# Reading the RacP Interface, One Side Chain at a Time

We began with a tryptophan. It sat on a strand of the target, RacP from Streptomyces, broad and greasy, with a tyrosine nearby and arginines and lysines around it. The binder was a small helical protein of 83 residues. Structures and outcomes alike were computed, not measured, so experiments might have told a different story.

Target, RacP: MKPTVSADRIRVALSEARPAVLSFKQLVAATELSPSQTRRGLGILRDIAAQDHLPPLIWTLADGYRFSGDPVELEAYEQAIFKRKLNEFARLITDTIGPHAELDPEDEWVQLVLAQLNGIRAALDMLVRFRRGGTARVGR

Starting binder: SKYGINLSESTKEDVLKAALSVLNKWKKNGEVIELDEFLMEEIFDALKKYVSEDLAIKIVNNAFDEASSGSSDEIIEAIEDVL

That tryptophan was target Trp59. In the starting model, binder helix 2 ran past it: Glu37 and Met40 lay against it, and Glu41 both touched it and hydrogen-bonded to it. Phe38 sat between target Phe24 and Pro35. On helix 3, Ile57 and Val60 met target Leu61, while Asp65 faced a basic patch of Lys83, Arg84 and Arg140. This starting binder was our first reference, and each design was compared with the best one so far.

## p.Phe38Trp

The first substitution was on helix 2. The affinity annotation for p.Phe38Trp was a predicted improvement over the reference, a plain one. Phe38 had touched target Phe24 and Pro35; Trp38 kept both and added Arg39. The larger aromatic surface probably helped, since it could cover the arginine as well. Glu34 also gained a salt bridge with Arg39. Trp38 was carried forward.

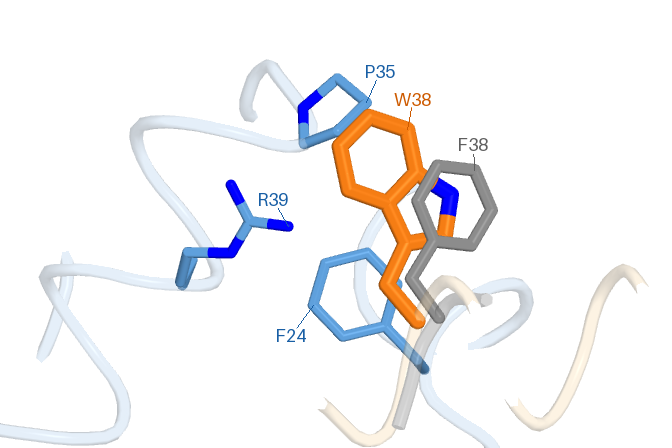
Close-up of p.Phe38Trp, old side chain gray and new one orange, with target Phe24, Pro35 and Arg39 in blue. Each close-up shows one of several predicted models, with close polar atoms joined by dashes; some don't hold up in repeat predictions, and the text doesn't count them.

## p.Glu37Leu

Next door, with p.Glu37Leu, the binder was predicted to bind the target far less tightly. Glu37 had formed a salt bridge with target Arg46 and rested against Trp59 and Tyr65. For Leu37 the model offered no pose reliable enough to read. Leucine carries no charge, so losing the partner for Arg46 was the likeliest cost. The reference stood.

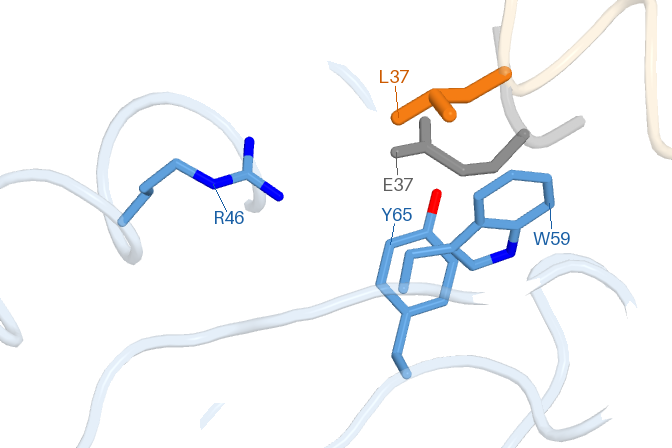
Close-up of p.Glu37Leu with target Arg46, Trp59 and Tyr65.

## p.Phe64Tyr

On helix 3, with p.Phe64Tyr in place, the binder was predicted to underperform the reference, by a plain margin. Phe64 had only grazed target Arg84, and Tyr64 did no more. Elsewhere, Glu37 gained a hydrogen bond to Tyr65, but Glu34 and Trp38 lost their contacts with Arg39, and Ser68 lost Arg91. Those losses may explain the decline; the new hydroxyl found no partner. The reference was unchanged.

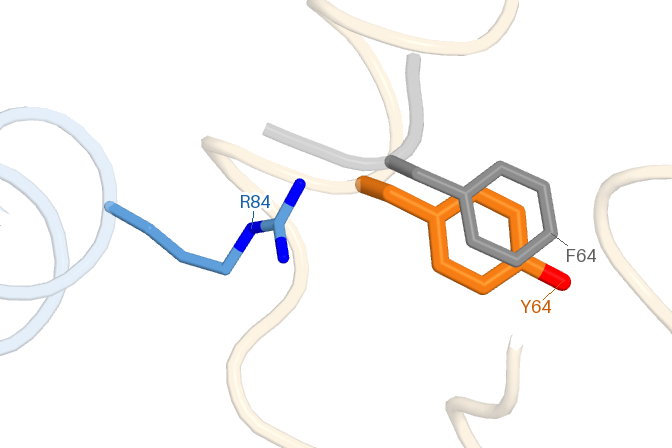
Close-up of p.Phe64Tyr with target Arg84.

## p.Glu34Thr with p.Phe64His

This design paired a loop substitution with another at position 64. With p.Glu34Thr and p.Phe64His together, engagement with the target was predicted to intensify plainly. Thr34 made no steady contact, giving up the salt bridge to target Arg39, but Glu31 picked up one with the same arginine. His64 lay against Arg84 and hydrogen-bonded to it, which a phenylalanine side chain could not do. The pair could not be credited separately here. Both were carried forward.

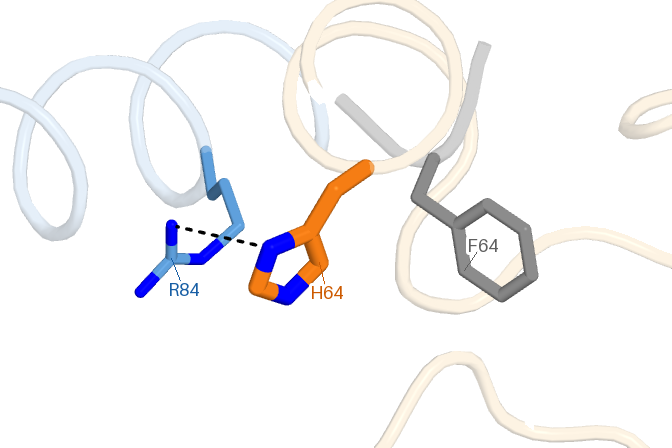
Close-up of p.Phe64His with target Arg84.

## p.His64Phe

Putting phenylalanine back, with Thr34 kept, tested the histidine alone. With p.His64Phe in place, the target was predicted to be engaged worse than by the reference, plainly so. The hydrogen bond to target Arg84 went, leaving a glancing contact. Asp65 gained a salt bridge with Arg84, yet Glu37 lost Phe24 and Tyr65. The likely reason was the loss of a polar partner for the arginine. His64 stayed.

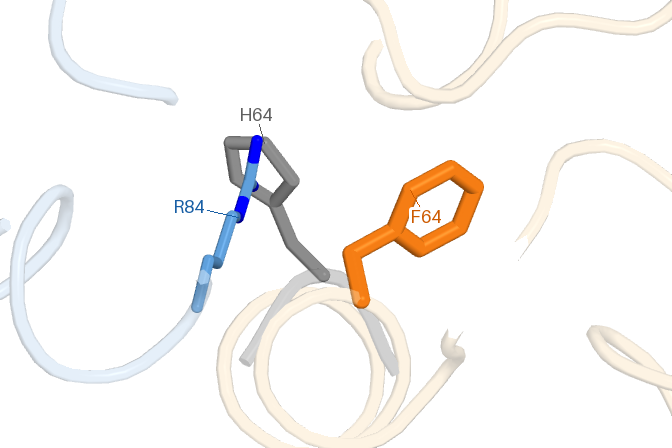
Close-up of p.His64Phe with target Arg84.

## p.Glu37Lys with p.Glu66Gln

The affinity annotation for p.Glu37Lys with p.Glu66Gln was a large predicted decline from the reference. Glu37 now touched target Phe24, Trp59 and Tyr65, hydrogen-bonded to Tyr65 and paired with Arg46. Glu66 made a backbone hydrogen bond to Arg91. Neither new residue could be placed with confidence. A lysine facing Arg46 would set like charges together, a plausible cause, though the pair left the shares unresolved. The reference held.

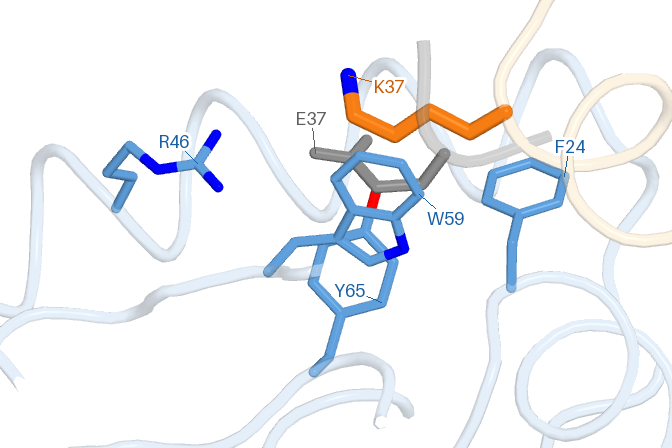
Close-up of p.Glu37Lys with target Phe24, Arg46, Trp59 and Tyr65.

## p.Glu41Asp with p.Glu66Arg

With p.Glu41Asp and p.Glu66Arg, the binder was predicted to bind the target far less tightly. Glu41 had reached target Ser23, Phe24 and Trp59, with hydrogen bonds to Trp59 and to the backbone of Phe24 and Lys25. Asp41 kept only Phe24 and the Lys25 bond. Arg66 preserved the backbone bond to Arg91. Aspartate's shorter side chain probably cost reach, but arginine's part was unclear. Neither was kept.

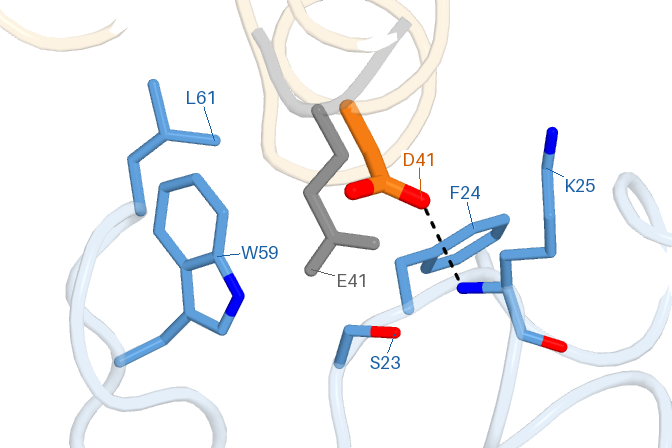
Close-up of p.Glu41Asp with target Ser23, Phe24, Lys25, Trp59 and Leu61.

## p.Glu41Asn with p.Asp65Gln

With p.Glu41Asn and p.Asp65Gln in place, the binder was predicted to underperform the reference by a large margin. Asn41 lost every hydrogen bond that Glu41 had made. Gln65 stayed against target Lys83, kept its backbone bond to Asn87 and gained one to the backbone of Ala80, but the salt bridges to Lys83 and Arg140 vanished. Both substitutions removed a negative charge from a basic surface, a likely shared fault that this design could not apportion. The reference remained.

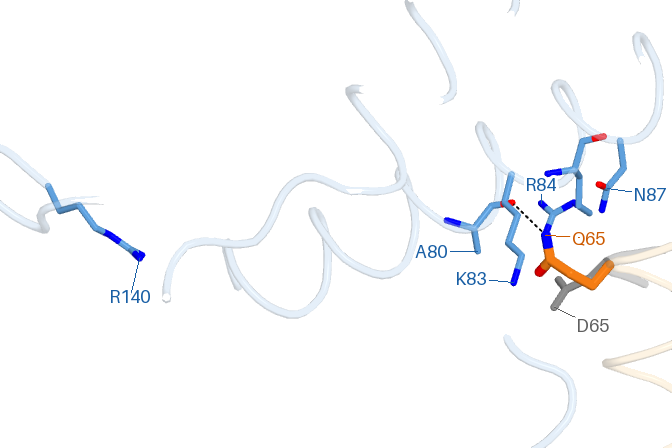
Close-up of p.Asp65Gln with target Ala80, Lys83, Arg84, Asn87 and Arg140.

## p.His64Phe with p.Ser68Thr

Engagement by the p.His64Phe and p.Ser68Thr variant was predicted to fade, plainly but not drastically. Phe64 again only brushed target Arg84. Ser68 had touched Arg84 and hydrogen-bonded to Glu88; Thr68 leaned on Arg91 instead. Since p.His64Phe had been unfavorable alone, it could account for the decline, and threonine's effect stayed open. Nothing was carried forward.

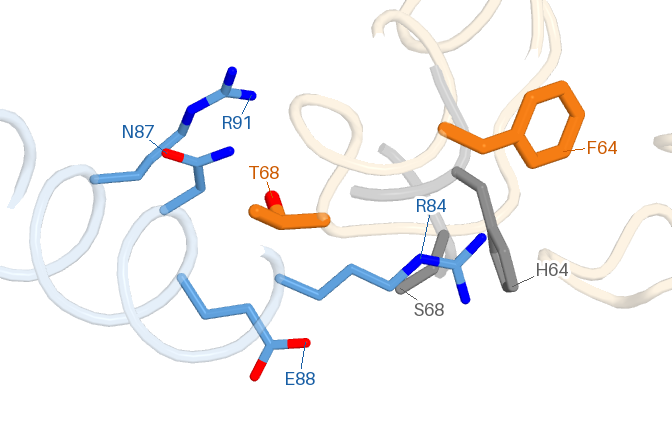
Close-up of p.Ser68Thr and p.His64Phe, the old binder laid onto the new pose, with target Arg84, Asn87, Glu88 and Arg91.

## p.His64Tyr

With p.His64Tyr in place, the target was predicted to be engaged worse than by the reference, again plainly. Tyr64 still lay against target Arg84, but without a hydrogen bond. Asp65 gained a salt bridge to Arg84, while Glu31 lost Arg39, Glu37 lost Phe24 and Ile57 lost Leu61. Aromatic contact alone apparently did not replace histidine's polar one. His64 stayed.

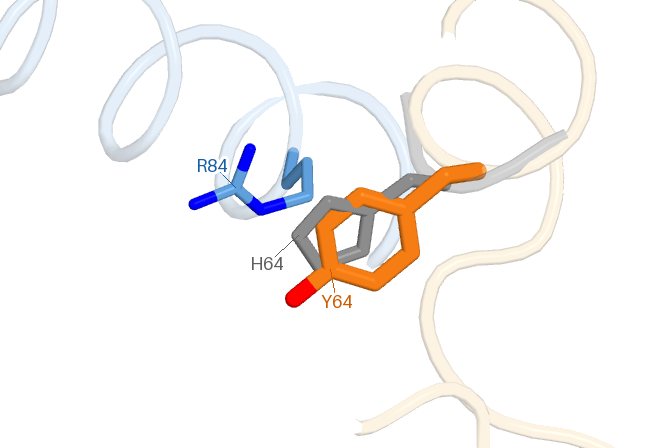
Close-up of p.His64Tyr with target Arg84.

## p.Glu37Lys with p.Asn61Tyr

The affinity annotation for p.Glu37Lys with p.Asn61Tyr was a large predicted decline from the reference. Lys37 kept only target Trp59. Asn61 had touched Arg140 and hydrogen-bonded to its backbone; Tyr61 turned to Trp59, Leu61 and Arg84, with a bond to the backbone of Leu61. The new contacts did not compensate, perhaps because the acid opposite Arg46 was gone. Tyrosine's own effect was hidden by the pairing, and the reference stood.

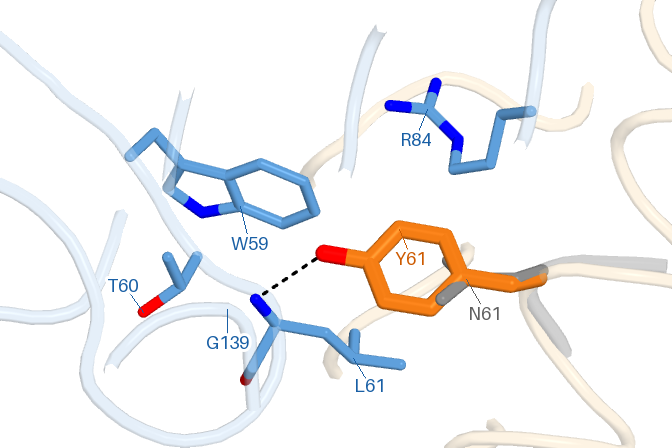
Close-up of p.Asn61Tyr, the old binder laid onto the new pose, with target Trp59, Thr60, Leu61, Arg84 and Gly139.

## p.Trp38Phe

With p.Trp38Phe, a return to the original residue, the binder was predicted to bind the target less tightly, by a plain margin. Phe38 kept target Phe24 and Pro35 but lost Arg39, and Glu37 lost its hydrogen bond to Tyr65. The smaller ring probably covered too little, in line with the first design. Trp38 stayed.

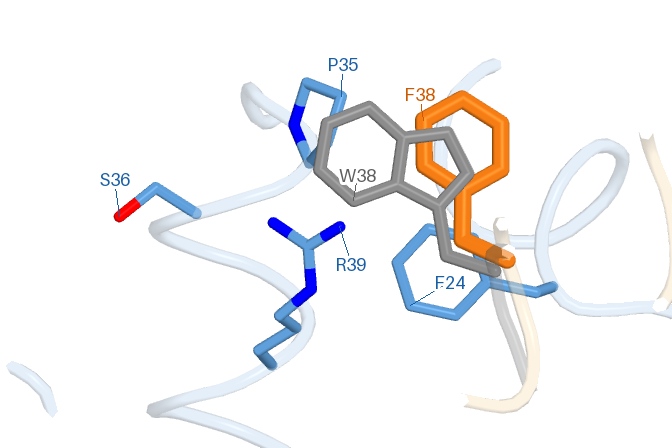
Close-up of p.Trp38Phe with target Phe24, Pro35, Ser36 and Arg39.

## p.Ile57Asp

On helix 3, with p.Ile57Asp in place, the binder was predicted to underperform the reference by a large margin. Ile57 had nestled against target Leu61 and Ala62; Asp57 scarcely met either. Glu41 also lost its contact with Trp59, and Asn61 its bond to the Arg140 backbone. A charged group facing two nonpolar side chains was the likely problem. Ile57 stayed.

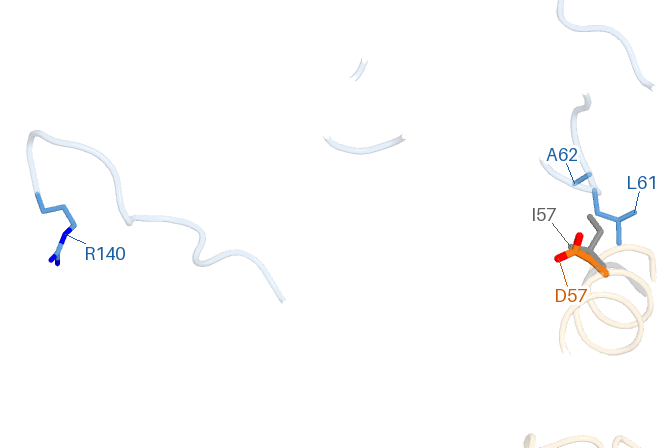
Close-up of p.Ile57Asp with target Leu61, Ala62 and Arg140.

## p.Glu31Asn with p.Glu74Leu

Engagement by the p.Glu31Asn and p.Glu74Leu variant was predicted to fade plainly. Glu31 had paired with target Arg39, and Glu74 with Arg91, although Glu74 also sat near the like-charged Asp95. Both replacements left only marginal contact. Asp65 and Ser68 gained bonds to Arg84 and Arg91, yet removing two acids probably cost more. Which mattered more was unknown, and both glutamates stayed.

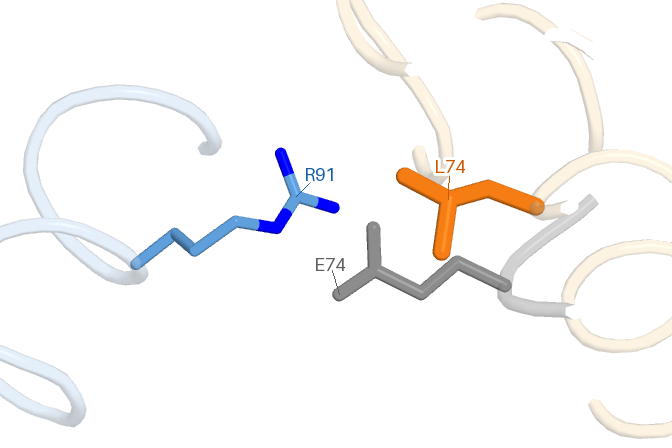
Close-up of p.Glu74Leu with target Arg91.

## p.Glu37Lys

Here the lysine stood alone. With p.Glu37Lys in place, the target was predicted to be engaged far worse than by the reference. Lys37 still touched target Phe24 and Trp59, but the Arg46 salt bridge and the Tyr65 contacts were gone. Since much of the greasy contact survived, the reversed charge was the likelier culprit. Glu37 stayed.

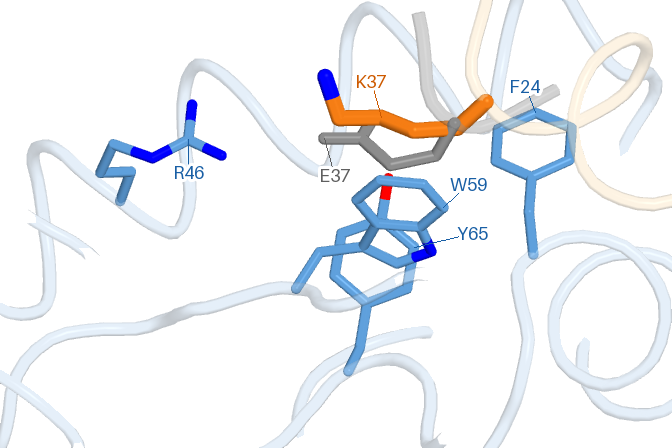
Close-up of p.Glu37Lys with target Phe24, Arg46, Trp59 and Tyr65.

## p.Phe44Pro with p.Ser68Asp

The affinity annotation for p.Phe44Pro with p.Ser68Asp was a large predicted decline from the reference. Phe44 had rested on target Leu61, and Ser68 had met Arg84 and Glu88. Neither replacement could be placed reliably. Proline tends to disrupt a helix, and aspartate near Glu88 would add like charge; either might have contributed. The reference held.

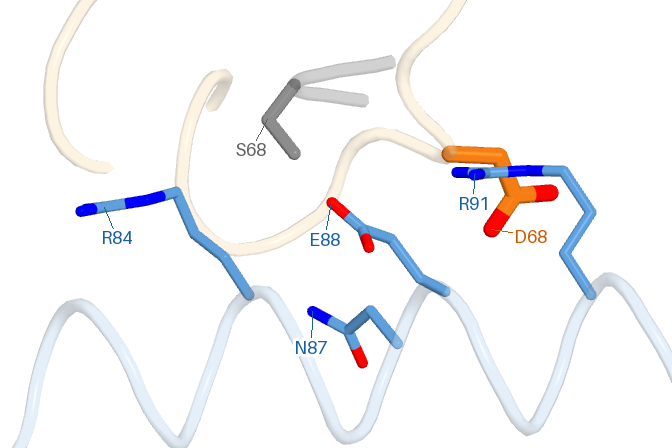
Close-up of p.Ser68Asp, the variant laid onto the earlier design's pose, with target Arg84, Asn87, Glu88 and Arg91.

## p.Asp36Glu with p.Asn61Leu

With p.Asp36Glu and p.Asn61Leu, the binder was predicted to bind the target far less tightly. Glu36 kept the salt bridge with target Arg39. The binder's Leu61 met the target's Leu61 and Gly139 but lost Arg140, including the backbone hydrogen bond. Leucine's side chain cannot make that bond, a possible reason, though the pair was never separated. Neither was kept.

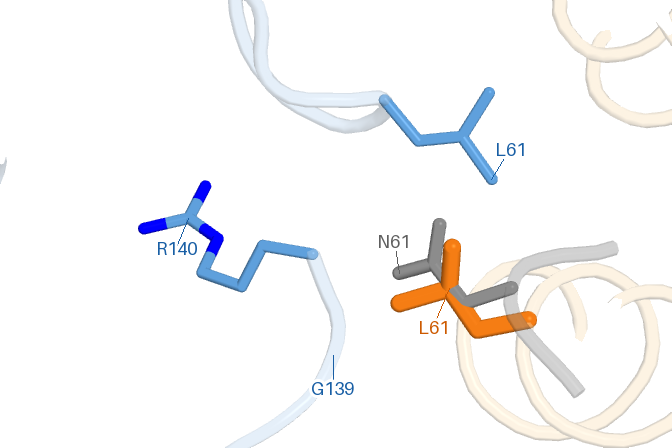
Close-up of p.Asn61Leu with target Leu61, Gly139 and Arg140.

## p.Trp38Phe with p.Ala67Ile

With p.Trp38Phe and p.Ala67Ile in place, the binder was predicted to underperform the reference plainly. Phe38 touched target Phe24, Lys25 and Pro35, but not Arg39. Ala67 had skimmed Arg91; Ile67 skimmed Arg84 instead. The smaller aromatic, already unfavorable alone, could explain the result, leaving isoleucine's effect unresolved. The reference was unchanged.

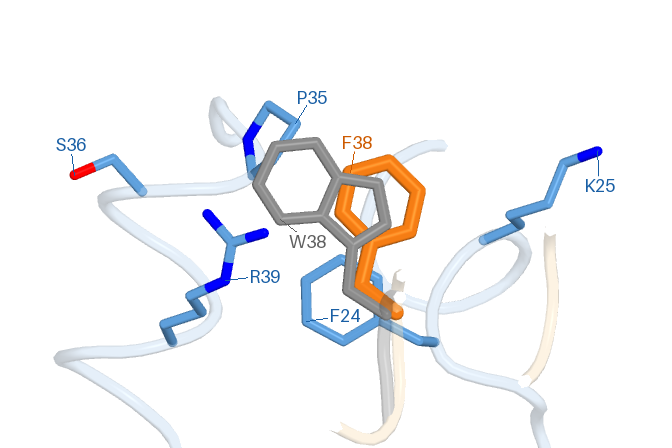
Close-up of p.Trp38Phe with target Phe24, Lys25, Pro35, Ser36 and Arg39.

## p.Glu41Asp

Finally, aspartate was tried alone at position 41. Engagement by the p.Glu41Asp variant was predicted to fade sharply. Asp41 made only passing contact with target Phe24, Lys25 and Leu61, and every hydrogen bond made by Glu41 was lost. The charge was unchanged, so the shorter reach was the probable cause. Glu41 stayed.

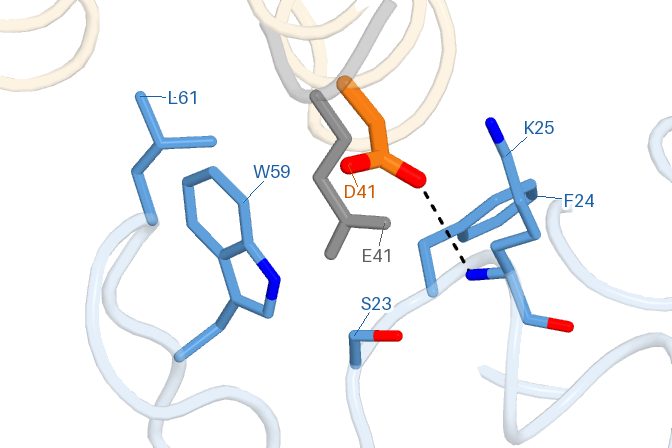
Close-up of p.Glu41Asp with target Ser23, Phe24, Lys25, Trp59 and Leu61.

## What this target wants from a binder

The last reference was therefore the best design: the starting binder with p.Glu34Thr, p.Phe38Trp and p.Phe64His, predicted to bind far better than the start.

Final binder: SKYGINLSESTKEDVLKAALSVLNKWKKNGEVITLDEWLMEEIFDALKKYVSEDLAIKIVNNAHDEASSGSSDEIIEAIEDVL

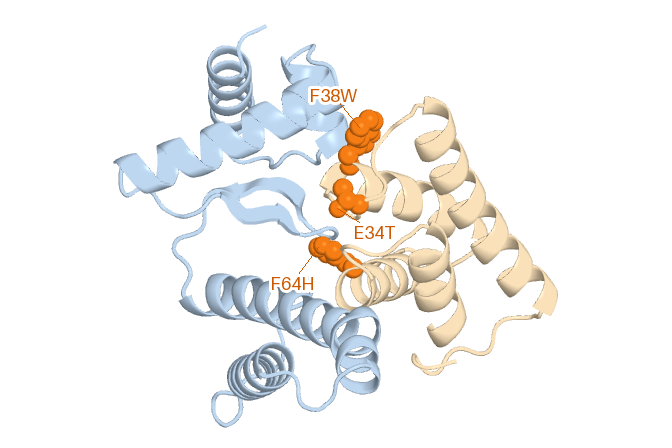
The whole final complex, target pale blue and binder pale orange, with the side chains that differ from the start as orange spheres.

The predictions favored a helix that met target Trp59 with both grease and acid. Position 37 wanted glutamate, near Arg46 and Tyr65; leucine and lysine were each heavily disfavored. Position 41 wanted glutamate's full length, because aspartate alone fell far short. Position 38 favored tryptophan over phenylalanine, probably for its broader cover of Phe24, Pro35 and Arg39.

On helix 3, position 57 needed a nonpolar side chain against Leu61 and Ala62, and aspartate there was costly. Position 64 favored histidine beside Arg84 over phenylalanine or tyrosine.

Other advice stays tentative. Acids at 31, 65 and 74 faced basic residues and seem worth keeping, as does Asn61 beside Arg140, but their replacements were tested only in pairs. The same doubt covers Phe44 and Ser68, and the separate value of Thr34. What the predictions most clearly advised against was shortening Glu41, removing the acid at 37, or burying a charge against Leu61.